User: An arginine projects from a loop beside the helices of this site, facing two antibody aspartates. The target is a globin domain-containing protein: MEDLHLTSEEKDMIKRSWKVLQKNLNQTAICIFEMIFTQSPDAKQLFPFMRISQSTKSREMEFHALRFMQVLESVVKFLNDPTMLNPLCDNLGRIHGRLSETRGFRTHHWSVFVECTLFHLRRVLAKENEFSELQLLDQTILCWRSILLALIERMKKFDEAPIVLLRAFSTH
The starting binder is an antibody Fv: VH: QVQLQESGPGLVAPSQSLSITCTVSGFSLTDDDVNWVRQPPGKGLEWLGMIESGGSTNYNSALKSRLSISKDNSKSQVFLKMNSLHTDDTARYYCARESFQIMDYWGQGTTLTVSS VL: DIVLTQSPASLSASVGETVTITCRASGNVFGDLAWYQQKQGKSPQLLVYYASMLADGVPSRFSGSGSGTQYSLKINSLQPEDFGSYYCQHALRFPYTFGGGTKLEIK

Expert: All structures and binding changes here are computed, not measured. Numbering is sequential along each chain, rather than by an antibody scheme. Binder residues are marked VH or VL; the rest are the target's.

User: The first trial changes VL phenylalanine 30 to leucine and VL leucine 92 to glycine. The former rests against Ser74, Phe78, Leu85 and Leu88, the latter against Asn91. Better binder or worse?

Expert: Far worse, by prediction, with no reliable pose. Both replacements shrink hydrophobic side chains and probably cost packing, but their effects can't be separated.

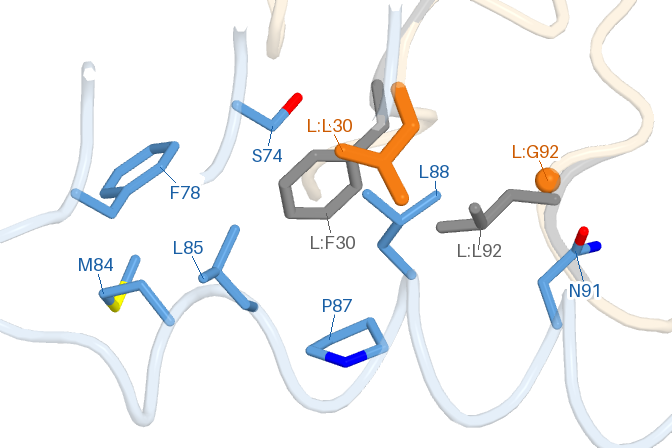
VL phenylalanine 30 to leucine and leucine 92 to glycine, old side chains gray and new orange, with target Phe78, Leu88 and Asn91 in blue. Throughout, dashed lines are the polar contacts of just the one model drawn; the description keeps to bonds found in a majority of the models.

User: I can only fund improvements. Does VH serine 99 to aspartate qualify? This CDR-H3 serine has no consistent target contact.

Expert: It qualifies; predicted binding rises, making this the incumbent. The aspartate forms a salt bridge with Arg51, while Phe63 trades contact with VH Ile102 for VL Met53. The gain could reflect the bridge or an adjusted loop.

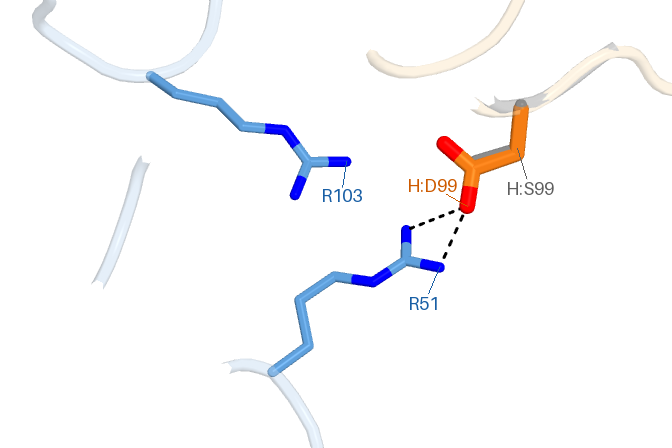
VH serine 99 to aspartate, with target Arg51 and Arg103.

User: Take VH aspartate 32 to serine, VH aspartate 33 to asparagine and VL phenylalanine 30 to leucine. The originals respectively graze Arg51, pair with Arg98 and cover the Phe78 patch. True or false: binding hardly changes.

Expert: False; modelled binding deteriorates sharply, and no dependable pose emerges. Lost charge pairing and reduced packing are both plausible causes.

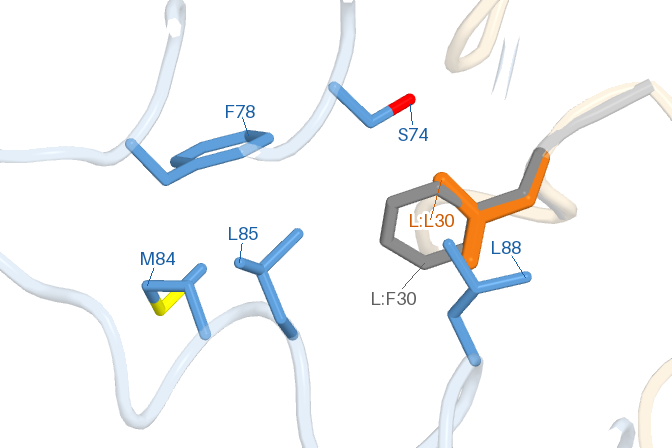
VL phenylalanine 30 to leucine, with target Ser74, Phe78 and Leu88.

User: In VL, say whether phenylalanine 30 to leucine, glycine 31 to arginine and leucine 92 to valine raise binding. The phenylalanine covers the Phe78 patch, the glycine brushes Arg67, and the leucine meets Pro87, Asn91 and Arg94.

Expert: They don't; predicted binding falls steeply, leaving placement uncertain. Besides thinner packing, a positive charge near Arg67 may hurt.

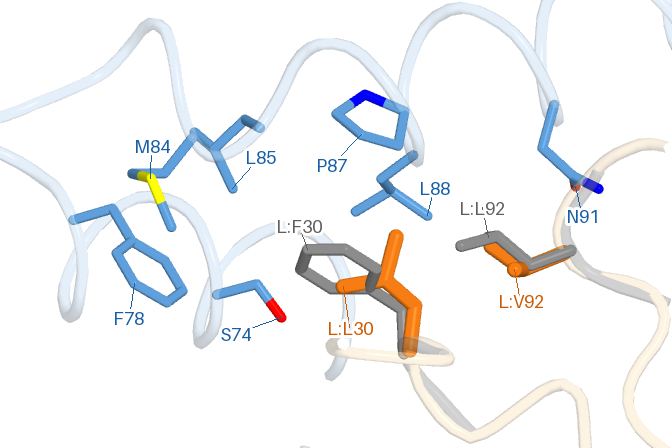
VL phenylalanine 30 to leucine and leucine 92 to valine, with target Phe78, Pro87 and Asn91.

User: Rate VL aspartate 32 to glycine. This CDR-L1 aspartate hydrogen-bonds to Asn91.

Expert: Very harmful, the prediction suggests, with no credible pose. Glycine removes the bonding side chain and may loosen the loop.

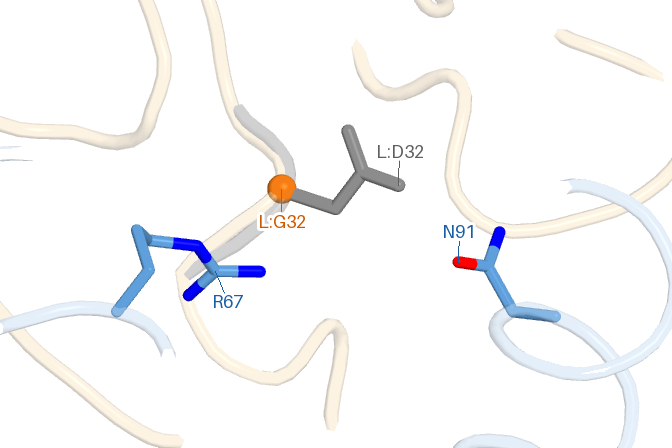
VL aspartate 32 to glycine, with target Arg67 and Asn91.

User: Assess VH aspartate 33 to glycine, VL phenylalanine 30 to leucine and VL arginine 93 to asparagine. The aspartate pairs with Arg98, the ring meets the Phe78 patch, and the arginine skims Asn91 and Arg94. Better or worse?

Expert: A much worse binder is predicted, without a settled pose. Losing the salt bridge or the ring could explain it, though neither is isolated here.

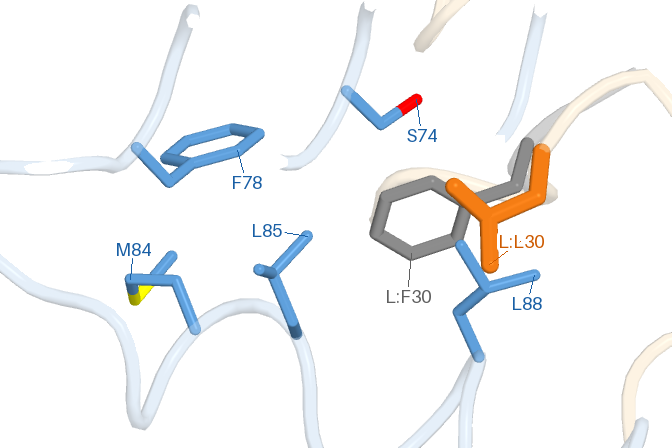
VL phenylalanine 30 to leucine, with target Phe78, Leu85 and Leu88.

User: Do VH aspartate 32 to glutamine, VL aspartate 56 to histidine and VL leucine 92 to histidine merit funding? The first grazes Arg51, the second has no stable partner, and the third lies against Pro87 and Asn91.

Expert: They don't; computed binding goes down. The binder sits differently, with VL His92 brushing Ala126, Lys127 and Leu137 and the other replacements making no lasting contact. Polar histidine may suit the original niche poorly.

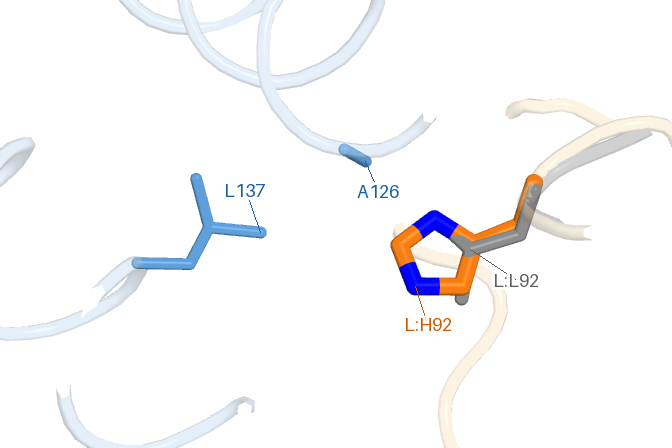
VL leucine 92 to histidine, with target Ala126 and Leu137.

User: True or false: VH aspartate 99 to isoleucine, replacing a salt-bridge partner of Arg51, changes little against the incumbent.

Expert: True, as predicted. Isoleucine just reaches Glu60, and VH Ile102 regains Phe63, while VL contacts with Phe63, Pro87 and Asn91 drop away. The bridge therefore seems dispensable, but the incumbent keeps aspartate.

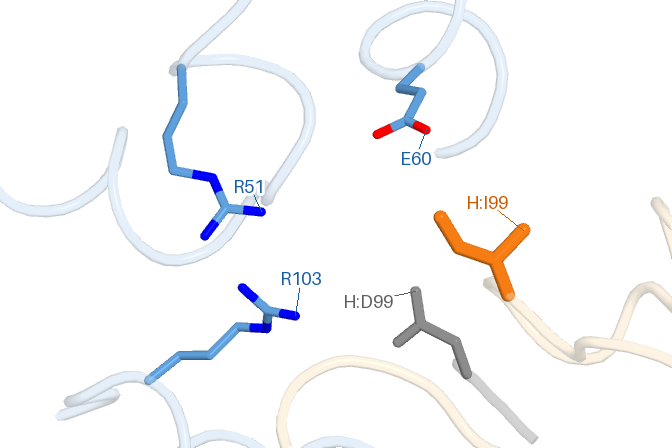
VH aspartate 99 to isoleucine, with target Arg51, Glu60 and Arg103.

User: Say whether VH glutamate 52 to tyrosine raises binding. This CDR-H2 glutamate lightly touches Arg98.

Expert: It doesn't; predicted binding drops greatly, with no trustworthy pose. So light a contact hardly explains that, though a bulky neutral ring may be ill suited to this positively charged area.

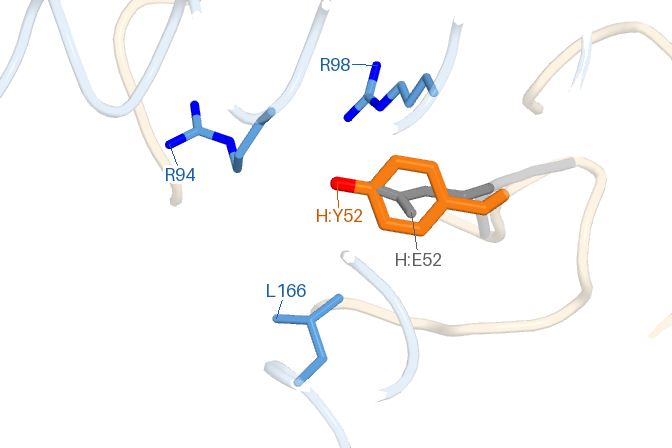
VH glutamate 52 to tyrosine, with target Arg94, Arg98 and Leu166.

User: Rate VH serine 53 to aspartate with VL glycine 31 to phenylalanine. The originals only brush Thr102 and Arg67, respectively.

Expert: Most likely beneficial, by prediction, and both enter the incumbent. The aspartate approaches Arg98, and the ring lies against Gln70 and Glu73. VL Asn28 also gains Phe78, and VL Met53 gains Glu62. Added packing and charge attraction could each contribute.

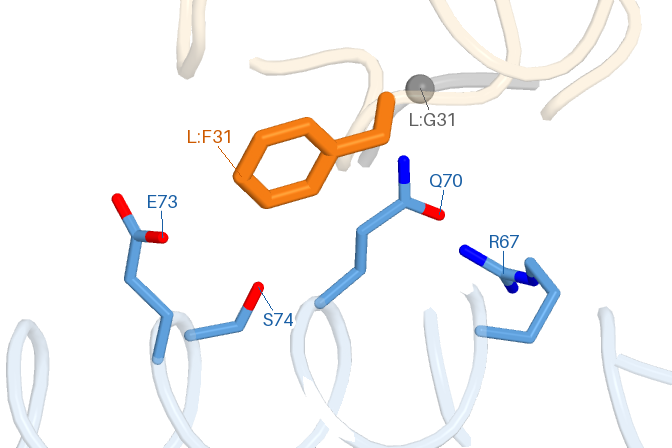
VL glycine 31 to phenylalanine, with target Arg67, Gln70 and Glu73.

User: Does VL phenylalanine 30 to valine make a better or worse binder? The ring contacts Ser74, Phe78, Leu85 and Leu88, and the backbone bonds to Arg67.

Expert: A far worse one in the model, with no convincing placement. Valine is probably too short to span this largely hydrophobic patch.

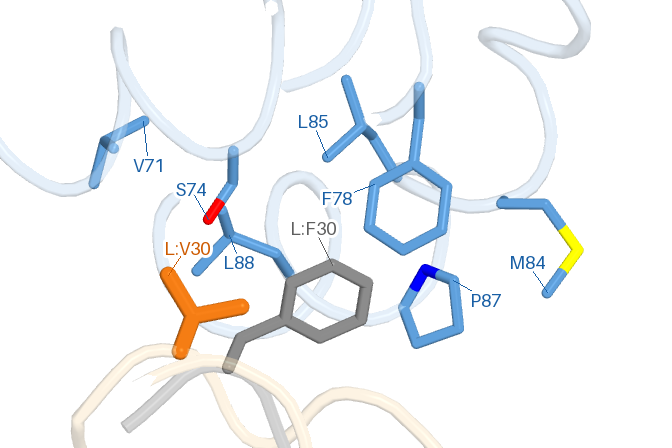
VL phenylalanine 30 to valine, with target Phe78, Leu85 and Leu88.

User: Does VH aspartate 32 to tyrosine with VL phenylalanine 31 to tyrosine qualify as an improvement? The aspartate currently pairs with Arg51; the ring meets Gln70 and Glu73.

Expert: It doesn't; predicted binding is flat, so the incumbent stays. The pose shifts, and VH positions 32 and 99 lose their Arg51 bridges. VL Tyr31 keeps Gln70 and hydrogen-bonds to Glu73, while VH Phe100 gains Phe63 and His64, perhaps compensating.

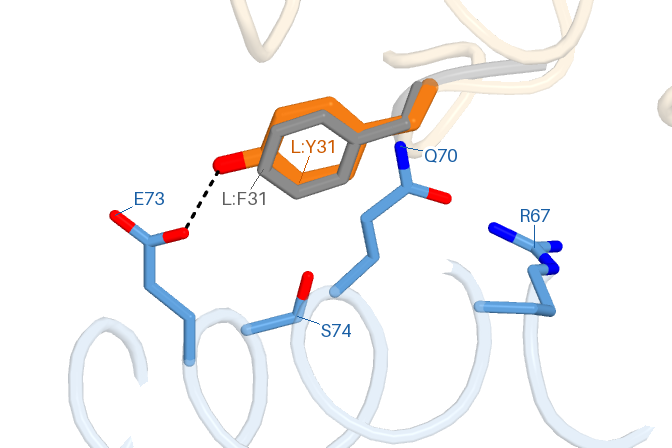
VL phenylalanine 31 to tyrosine, with target Gln70 and Glu73.

User: VH Ile102 nestles against target Ile52. True or false: isoleucine 102 to tyrosine matters little.

Expert: False; computed binding deteriorates badly. Tyrosine finds no steady partner, and the pose shifts, breaking the bridge from VH Asp99 to Arg51. The previous trial tolerates similar rearrangements, so lost packing against Ile52 is the likelier cause.

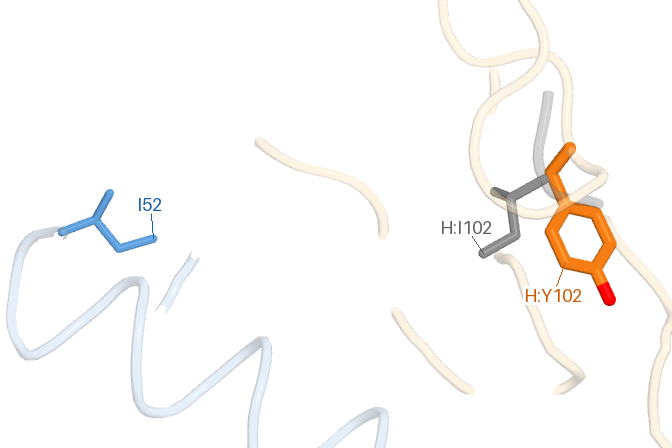
VH isoleucine 102 to tyrosine, with target Ile52.

User: Say whether VH phenylalanine 100 to arginine with VL leucine 92 to phenylalanine raises binding. The former touches Ile95 and Arg167, the latter Pro87, Asn91 and Arg94.

Expert: It doesn't; expected binding is level, and neither is kept. VH Arg100 pairs with Glu60 and leans on Phe63, while VL Phe92 adds Leu88 but loses the backbone bond to Arg94. Other losses, including the VH Asp99 bridge, may offset the gains.

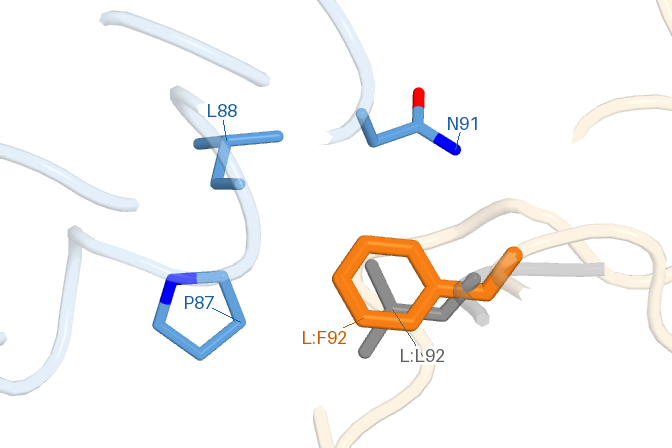
VL leucine 92 to phenylalanine, with target Pro87, Leu88 and Asn91.

User: Rate VL methionine 53 to tryptophan with VL aspartate 56 to leucine, both in CDR-L2. The methionine lies along Arg59, Glu62, Phe63 and Leu66; the aspartate bonds to Arg59 and the Gln54 backbone.

Expert: Probably harmful, according to the prediction. Tryptophan keeps the same neighbours, but leucine loses both polar links, and some distant contacts lapse. That points toward the missing aspartate without isolating it.

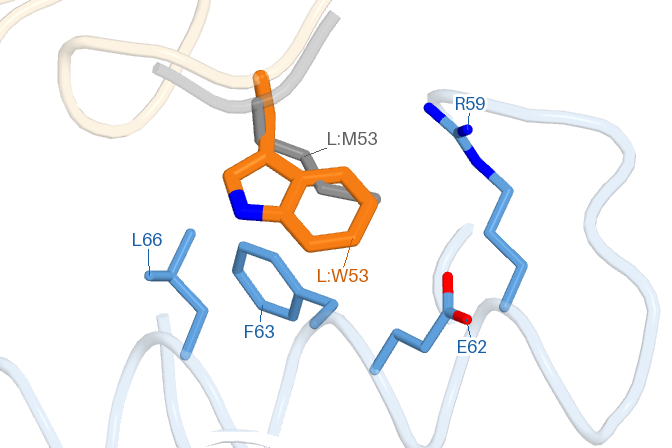
VL methionine 53 to tryptophan, with target Arg59, Glu62, Phe63 and Leu66.

User: Assess VL phenylalanine 30 to leucine alone, where the ring still covers the Phe78 patch. Better or worse?

Expert: Far worse in predicted binding, with no reliable pose. This replacement could by itself explain the earlier losses in trials containing it. Hydrophobicity seems insufficient without the ring's breadth.

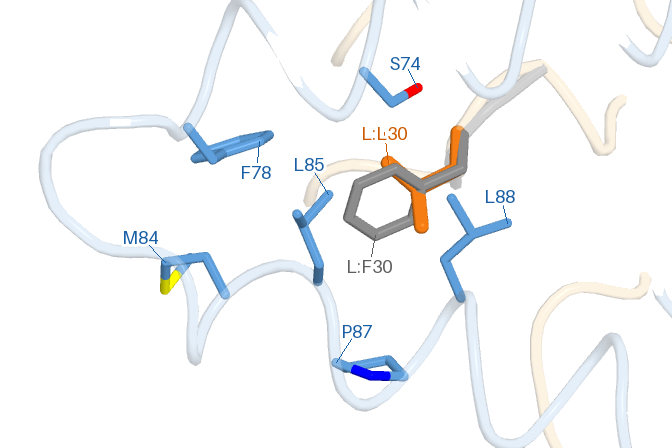
VL phenylalanine 30 to leucine, with target Ser74, Phe78, Leu85 and Leu88.

User: Do VH phenylalanine 100 to methionine, VL tyrosine 50 to phenylalanine and VL arginine 93 to lysine earn my budget? The first touches Ile95 and Arg167; the second Phe63, Arg67 and Gln70; the third skims Asn91 and Arg94.

Expert: They do; predicted binding goes up, and all join the incumbent. Methionine retains only Ile95, both VL positions keep their contacts, and VH Asp99 loses its salt bridge. These contacts don't explain the gain.

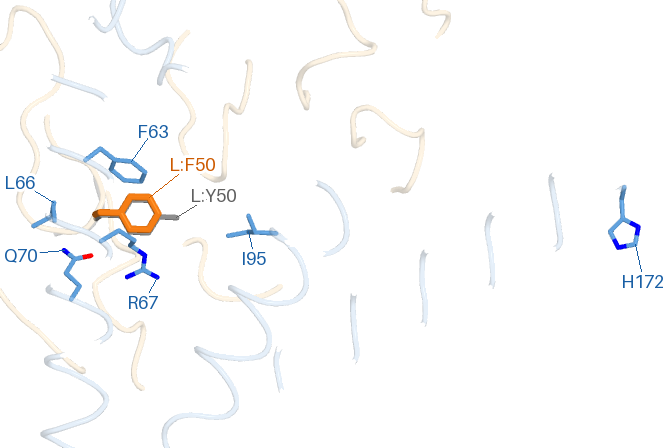
VL tyrosine 50 to phenylalanine, with target Phe63, Arg67 and Gln70.

User: Which design is best overall?

Expert: That incumbent, predicted to bind far better than the start, with a confidently modelled interface. It carries VH Asp53, Asp99 and Met100, and VL Phe31, Phe50 and Lys93: VH: QVQLQESGPGLVAPSQSLSITCTVSGFSLTDDDVNWVRQPPGKGLEWLGMIEDGGSTNYNSALKSRLSISKDNSKSQVFLKMNSLHTDDTARYYCAREDMQIMDYWGQGTTLTVSS VL: DIVLTQSPASLSASVGETVTITCRASGNVFFDLAWYQQKQGKSPQLLVYFASMLADGVPSRFSGSGSGTQYSLKINSLQPEDFGSYYCQHALKFPYTFGGGTKLEIK

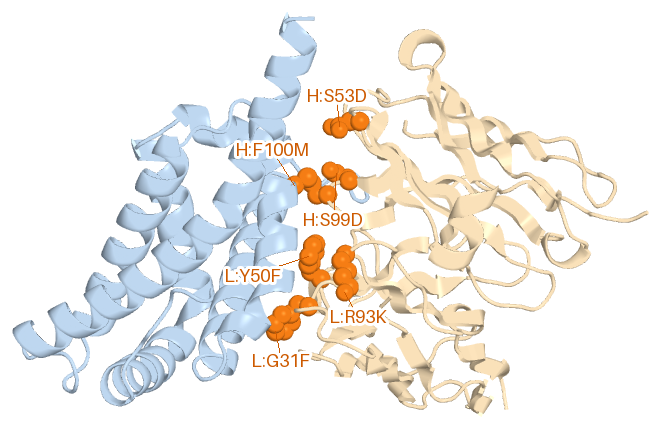
The final complex, target pale blue and binder pale orange, with side chains that differ from the start as orange spheres.

User: What does this target want from a binder?

Expert: The predictions favor an aromatic ring at VL 30 against Phe78, Leu85 and Leu88, aspartate at VL 32 for Asn91, isoleucine at VH 102 against Ile52, and glutamate at VH 52 near Arg98. Combined replacements less directly support aspartates at VH 33 and 53 for Arg98 and at VL 56 for Arg59, a ring at VL 31 over Gln70, and a sizeable hydrophobic residue at VL 92. VH 32, 99 and 100 appear more permissive.

They disfavor smaller aliphatic residues at VL 30, glycine at VL 32, and tyrosine at VH 52 or 102.